The target is HPr, the phosphocarrier protein of the phosphotransferase system, from Hirschia.

Target sequence: MTETLTKSATICNTRGLHARASAALAREALKFDSKIIVSHEGEKASAIAVMDLLMLTAYKGCVVEVSAEGKDADQAIVAIVDLIENRFGEDD

Starting minibinder: QRAEKIIKIIKEKMNKIFFKLVEESDEDEDEIELEIVKIALYFAKENGLLTDEEVAEALKEFEKSKGGGEPGEFLKDLFKFIAKKQ

Predicted structure:
């Protein structure tokens, strides 16, 4: 049975969820068979919709909610939260 | 209503090309973000949501931003403006 799993993550790279970060998040999300939603201040974006992610305006210090539902939702949540907390692979 | 439906279509089109934009850019994040804004403004004009003058003015405003706003914030404000304008 699939349930919706939710976990918070804090944006910690200098530029936040900017163009390259949004693309990296979407690229990672595409690896999973789960529906992944990123939410910020009540706005929701599919994790594979890069324009919607960009328009969340999640800056450094913002807390986002990552939710996933599907066959690999638990792996998807871990992967997306780790990516966010690892600064999308950026230096700062 | 009609503007909101067109805005949804524009966002869907942008989502389809976004990975190519990021991968084809040499690196400069500001350049990638400028191209994203230009394409969004072009689609808005092509669909009758903005005039040539409005596109030129919006682009000038974005280019004059110096780290005060991100393209996501600019686009969010732009689409809100367009939706209210109708």
């Amino acid at each position: 049975m699939t349930e919706t799993l939710t976990k918070s993550a804090t944006i910690c790279n200098t530029r936040g969820l900017h163009a390259r970060a949004s693309a990296a998040l979407a690229r990672e999300a595409l690896k999973f068979d789960s529906k992944i939603i990123v939410s910020h201040e009540g706005e929701k974006a599919s994790a594979i919709a890069v324009m919607d992610l960009l328009m969340l305006t999640a800056y450094k210090g913002c807390v986002v909610e990552v939710s996933a539902e599907g066959k690999d939702a638990d792996q998807a949540i871990v992967a997306i939260v780790d990516l966010i907390e690892n600064r999308f692979g950026e230096d700062d | 209503q009609r503007a909101e439906k067109i805005i949804k279509i524009i966002k869907e089109k942008m989502n389809k090309i976004f990975f190519k934009l990021v991968e084809e850019s040499d690196e400069d994040e500001d350049e990638i973000e400028l191209e994203i804004v230009k394409i969004a403004l072009y689609f808005a004009k092509e669909n009758g949501l903005l005039t040539d003058e409005e596109v030129a003015e919006a682009l000038k405003e974005f280019e004059k931003s110096k780290g005060g706003g991100e393209p996501g914030e600019f686009l969010k404000d732009l689409f809100k403006f367009i939706a209210k304008k109708q």

All structures and binding effects described here come from computation rather than experiment.

## Mutant 1: I32->W

In the starting design, I32 on helix 2 rests against target R20. Replacing it with tryptophan is predicted to weaken binding, so the start remains the current lead. The indole reaches target A19 as well as R20, but binder E29 loses its packing against R20 and replaces binder D30 in a salt bridge to target R15. The larger ring may disturb these acidic neighbors.

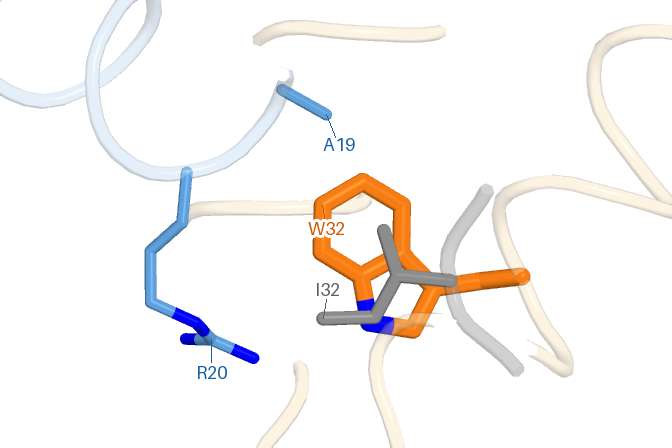
I32->W, with the old side chain in gray, the new one in orange, and target A19 and R20 in blue. The close-ups each come from a single predicted structure, whose polar contacts are dashed; the text counts only contacts that most of the models share.

## Mutant 2: F79->K

Binder F79, on helix 4, lies against target M55. A lysine here is predicted to weaken binding and is not kept. K79 still touches M55, but binder K11 no longer does, and new helix 4 contacts with target T57 do not compensate. The methionine probably prefers an aromatic neighbor to a charged one.

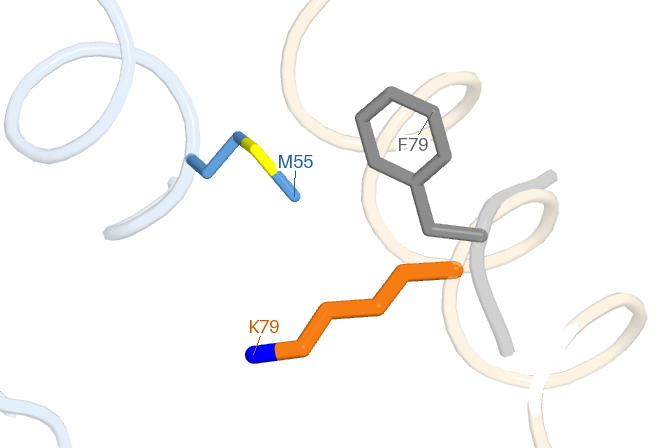
F79->K beside target M55.

## Mutant 3: K76->T

K76, also on binder helix 4, only grazes target E43, M55 and T57. With threonine, predicted binding is about the same, and the current lead stands. T76 hydrogen-bonds to the backbone of target M55, while binder E29 and E33 lose their salt bridges to target R20 and R15, respectively. The gains and losses may cancel.

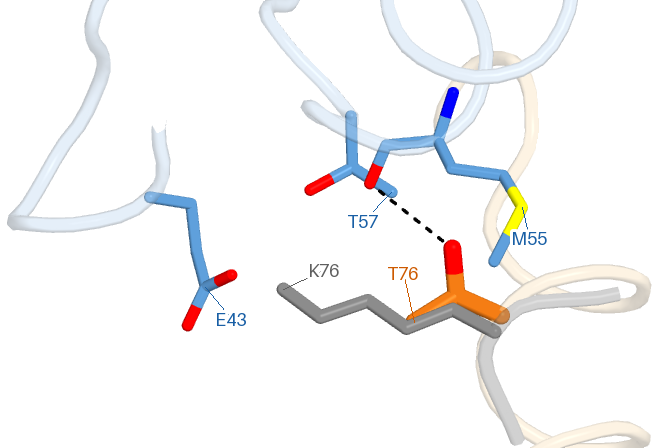
K76->T with target E43, M55 and T57.

## Mutant 4: E29->K/K76->I

Binder E29, on helix 2, nestles among target R15, H18 and R20, hydrogen-bonds to the backbone of A19 and R20, and forms a salt bridge with R20. Binder K76 is marginal to the interface. Together the mutations are predicted to weaken binding, and both are dropped.

K29 retains only a faint contact with target R15, while I76 meets target T57. The likely cause is the charge reversal, since lysine cannot accept hydrogen bonds from backbone amides and is repelled by arginines, though the mutations are not tested apart.

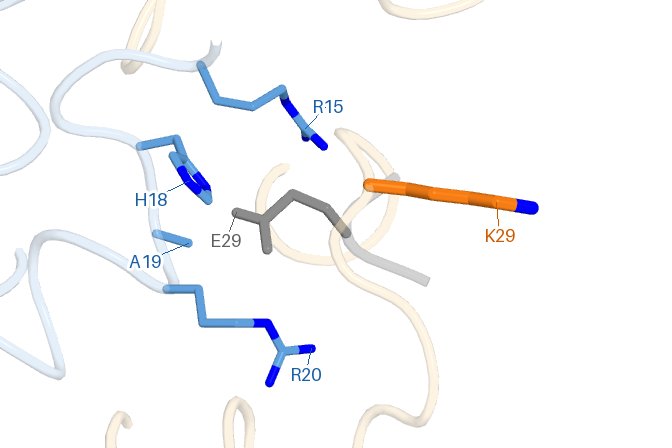
E29->K with target R15, H18, A19 and R20.

## Mutant 5: V22->R/E33->Y

V22 on binder helix 1 touches target R20 and A23, and E33 on helix 2 pairs with target R15 and contacts A19. This mutant is predicted to weaken binding relative to the current lead. Y33 lies against target A19 and L54 and bonds to the A19 backbone, but gives up the salt bridge. R22 merely brushes target R27. Lost valine packing or a less negative surface facing the target's arginines could each be responsible.

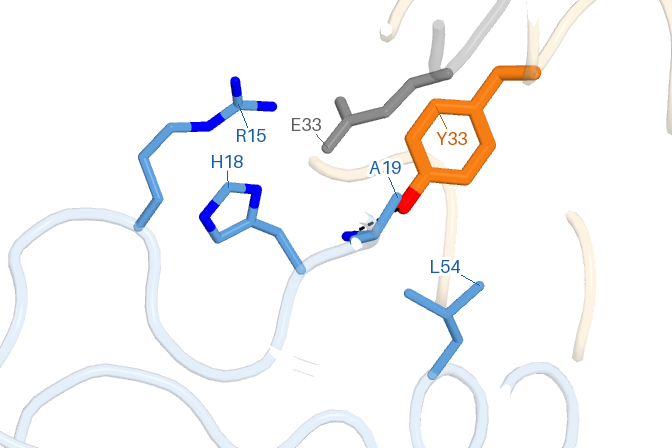
E33->Y with target R15, H18, A19 and L54.

## Mutant 6: D28->P/A83->L

Binder D28, in the loop before helix 2, scarcely reaches target R20, and A83 on helix 4 has no consistent target partner. The pair is predicted to leave binding essentially unchanged and is not adopted. Both new residues stay as peripheral as the old ones, which probably explains the tolerance.

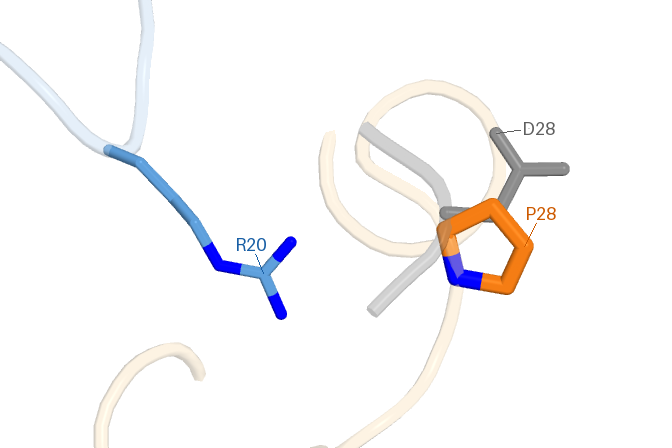
D28->P near target R20.

## Mutant 7: E73->P/L75->A

On binder helix 4, E73 hydrogen-bonds to target Y59 and L75 leans on target M55. Binding is predicted to weaken when both are replaced, so the current lead stays. P73 makes no lasting target contact, and A75 hardly reaches M55. Either loss could matter, and proline, which lacks a backbone NH, might also alter the helix.

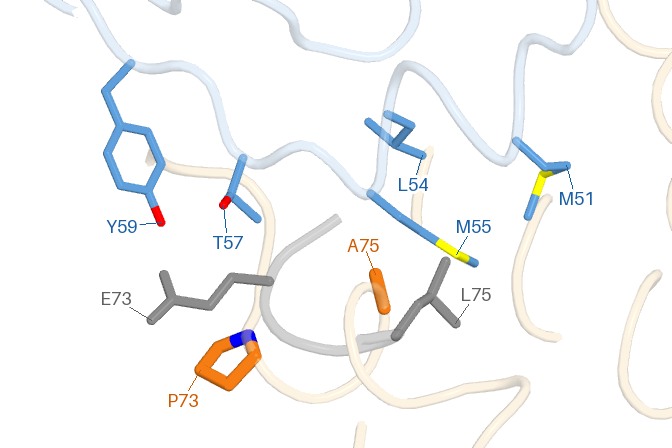
E73->P/L75->A with target M51, L54, M55, T57 and Y59.

## Mutant 8: V22->N/E29->D

Binder V22, against target R20 and A23, becomes polar, while binder E29, bonded to the backbone of target A19 and R20, is shortened by a methylene. The combination is predicted to weaken binding and is set aside.

N22 has no stable contact. D29 forms a salt bridge with target R15 and a hydrogen bond with H18, but loses the backbone bonds and the R20 salt bridge. This suggests that reach matters as well as charge at position 29, although removing the valine may contribute.

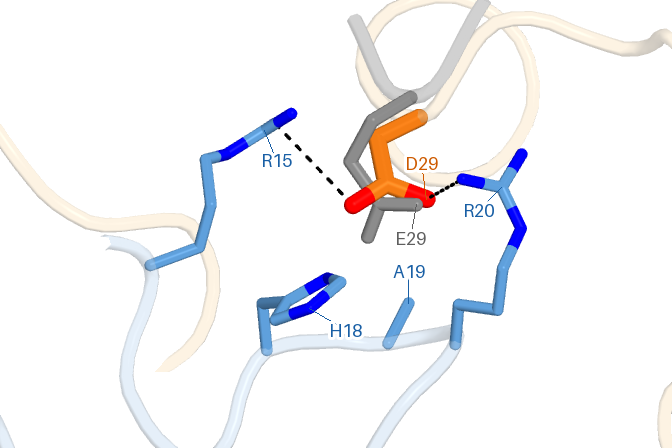
E29->D with target R15, H18, A19 and R20.

## Mutant 9: F19->Y/E27->W

F19 on binder helix 1 spreads across target A23, A26, R27, L30 and V50. Binder E27, in the following loop, hydrogen-bonds to target R20 through its own backbone. Predicted binding hardly moves, and neither mutation is retained. Y19 keeps only target A26 and V50, while W27 preserves the backbone bond. The phenylalanine's full footprint appears dispensable.

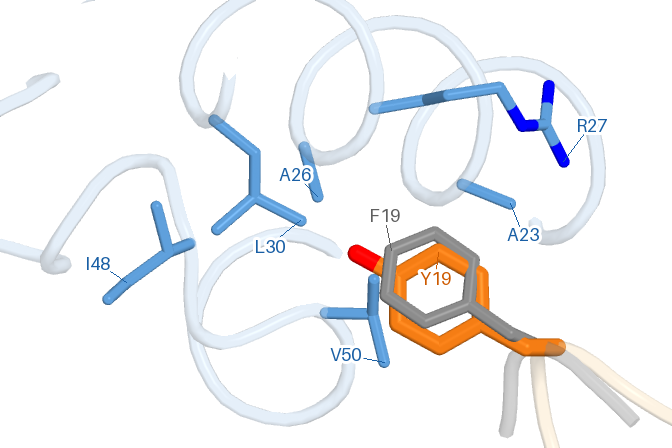
F19->Y with target A23, A26, R27, L30 and V50.

## Mutant 10: E27->M

Binder E27, with its backbone bond to target R20, now changes alone. Methionine is predicted to neither strengthen nor weaken binding appreciably, so glutamate stays. The bond persists, and the backbone of binder V22 also engages R20. A main-chain interaction plausibly explains why such different side chains serve at position 27.

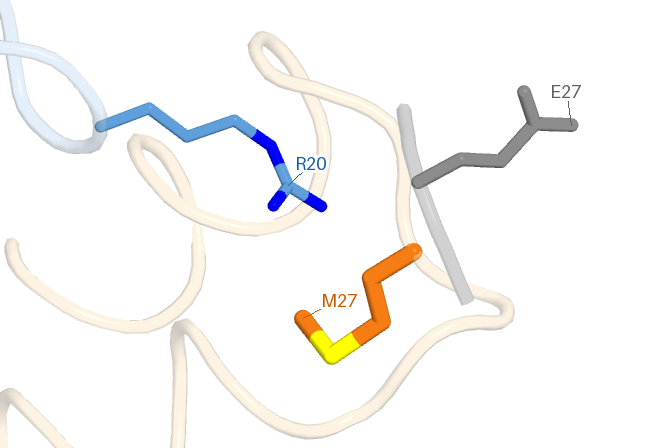
E27->M beside target R20.

## Mutant 11: F19->I/E70->N

Binder F19 covers the target patch around A26 and V50, and E70, in the loop before helix 4, touches target Y59. The mutant is predicted to bind about as well as the current lead, which stays in place. I19 contacts only target A23, while N70 remains against Y59 and adds a hydrogen bond to it. Position 19 again looks tolerant, unless the new bond masks a loss.

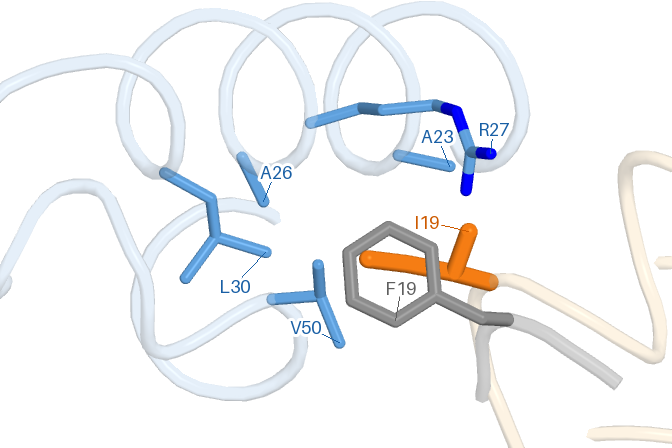
F19->I with target A23, A26, R27, L30 and V50.

## Mutant 12: F18->W/G72->F

F18 on binder helix 1 sits among target A19, A23, V50, M51 and L54. G72 on binder helix 4 lightly skims target L54, M55 and T57. Enlarging both is predicted to weaken binding greatly, and the mutant is discarded. The binder cannot be placed reliably on the target, so there are no contacts to explain the result. Crowding at either site is plausible.

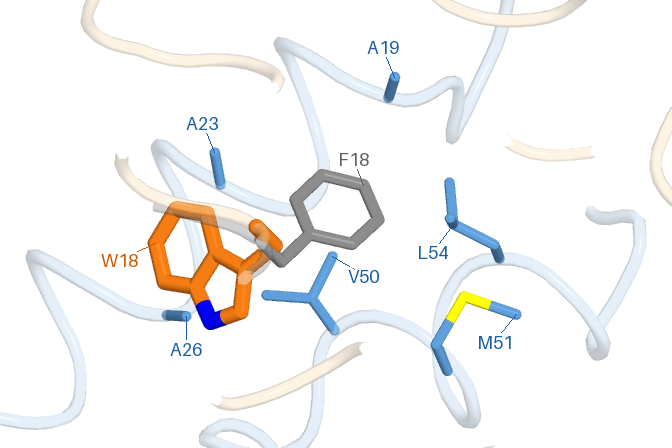
F18->W with target A19, A23, V50, M51 and L54.

## Mutant 13: N15->D

N15 on binder helix 1 touches target A49 and M51 and hydrogen-bonds to the backbone of V50 and M51. Aspartate is predicted to strengthen binding, and this mutant becomes the current lead.

D15 makes the same contacts, and binder K11 now also reaches target M51. Target V50 and M51 begin a helix, where backbone NH groups are exposed. A negative carboxylate probably caps that helix end better than a neutral amide of similar shape.

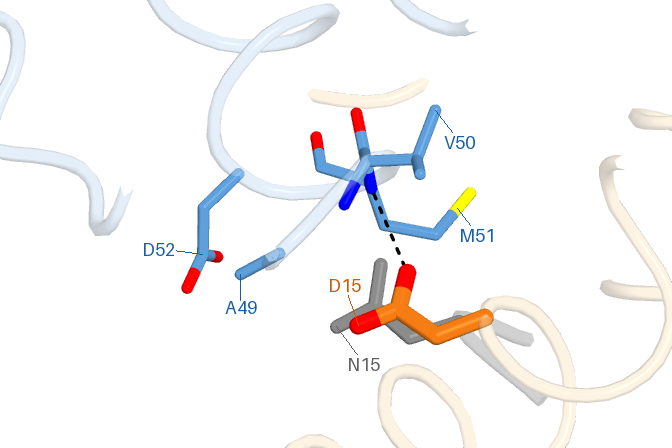
N15->D with target A49, V50, M51 and D52.

## Mutant 14: F18->Y

This mutation adds a hydroxyl to binder F18, in its nonpolar setting of target A19, A23, V50, M51 and L54. Little change in binding is predicted, and the current lead keeps phenylalanine. Y18 gains a hydrogen bond to the backbone of target A19 but loses L54. The bond may just repay that loss and the cost of removing the hydroxyl from water.

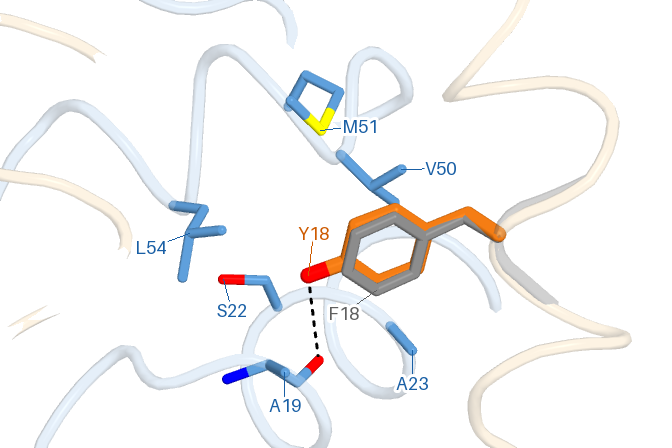
F18->Y with target A19, A23, V50, M51 and L54.

## Mutant 15: K64->E/K76->R

K64 on binder helix 3 has no regular contact with the target, and binder K76 only skirts target M55 and T57. The two mutations are predicted to strengthen binding, and both join D15 in the current lead.

R76 lies along target M55 and hydrogen-bonds to T57, while binder I36 and L75 gain contact with target M51. Arginine offers packing and hydrogen bonding together, whereas threonine and isoleucine each supply only one here. It is the likelier contributor, but E64, though still off the interface, could help through overall charge.

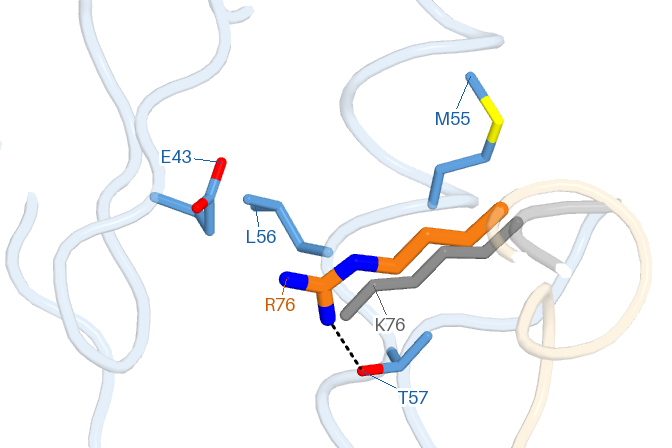
K76->R with target E43, M55, L56 and T57.

## Mutant 16: F18->I/D28->P

Binder F18 spans from target A19 and A23 to V50, M51 and L54, while binder D28 is at the fringe of target R20. This pair is predicted to strengthen binding, and both mutations are carried forward.

I18 touches only target V50 and M51, P28 stays peripheral, and binder E33 gains a hydrogen bond to the backbone of target A19. The smaller side chain may let helix 2 settle against the target, and proline may stiffen the loop. The neutral result for D28->P/A83->L points toward isoleucine as the cause without isolating it.

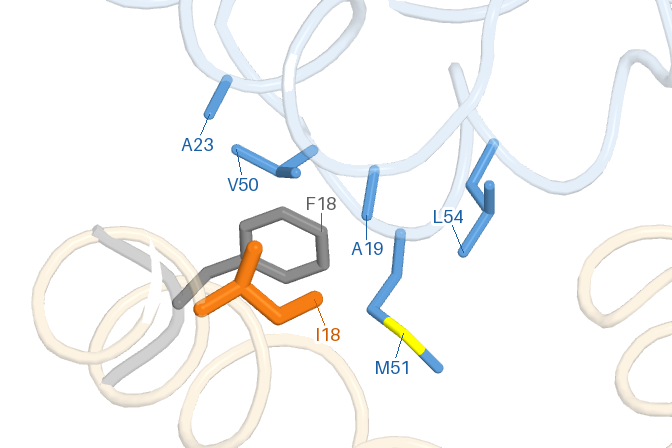
F18->I with target A19, A23, V50, M51 and L54.

## What HPr wants from a binder

The best design is mutant 16, which carries N15->D/F18->I/D28->P/K64->E/K76->R. Together these mutations are predicted to strengthen binding greatly over the start, and the interface is modelled with confidence.

Final sequence: QRAEKIIKIIKEKMDKIIFKLVEESDEPEDEIELEIVKIALYFAKENGLLTDEEVAEALKEFEESKGGGEPGEFLRDLFKFIAKKQ

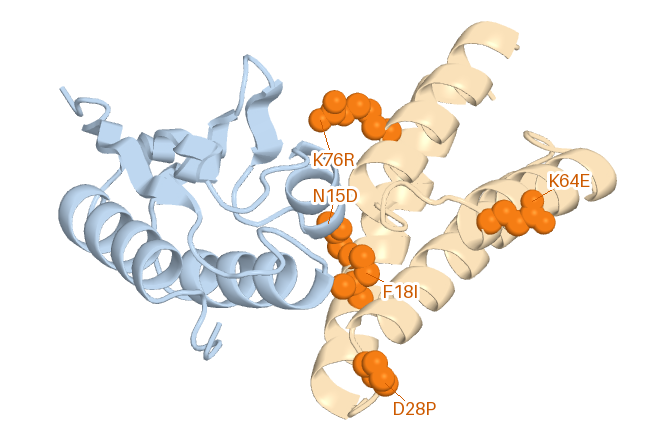
The final complex, with the target in pale blue, the binder in pale orange and side chains that differ from the start as orange spheres.

The predictions favor carboxylates where the target's helices begin: aspartate at binder position 15 for the backbone of target V50 and M51, and glutamate at position 29 for that of target A19 and R20. Complementary charges surround these anchors, with binder E23, E29 and D30 meeting target R27, R20 and R15, respectively, and binder K11 meeting target D52.

They also favor nonpolar cover over target M51 and M55, supplied by binder M14, I18, L75 and F79, with R76 lying along M55 and bonding to target T57. A compact hydrophobic side chain appears to suit binder positions 18 and 22, while positions 19 and 27 accept varied replacements without predicted gain.

The predictions argue against tryptophan at binder position 32 and lysine at 79. On the less certain evidence of paired mutations, they also discourage shortening E29 or reversing its charge, making V22 polar or charged, trimming L75 alongside a proline at 73 and, most strongly, adding bulk at 18 and 72 together.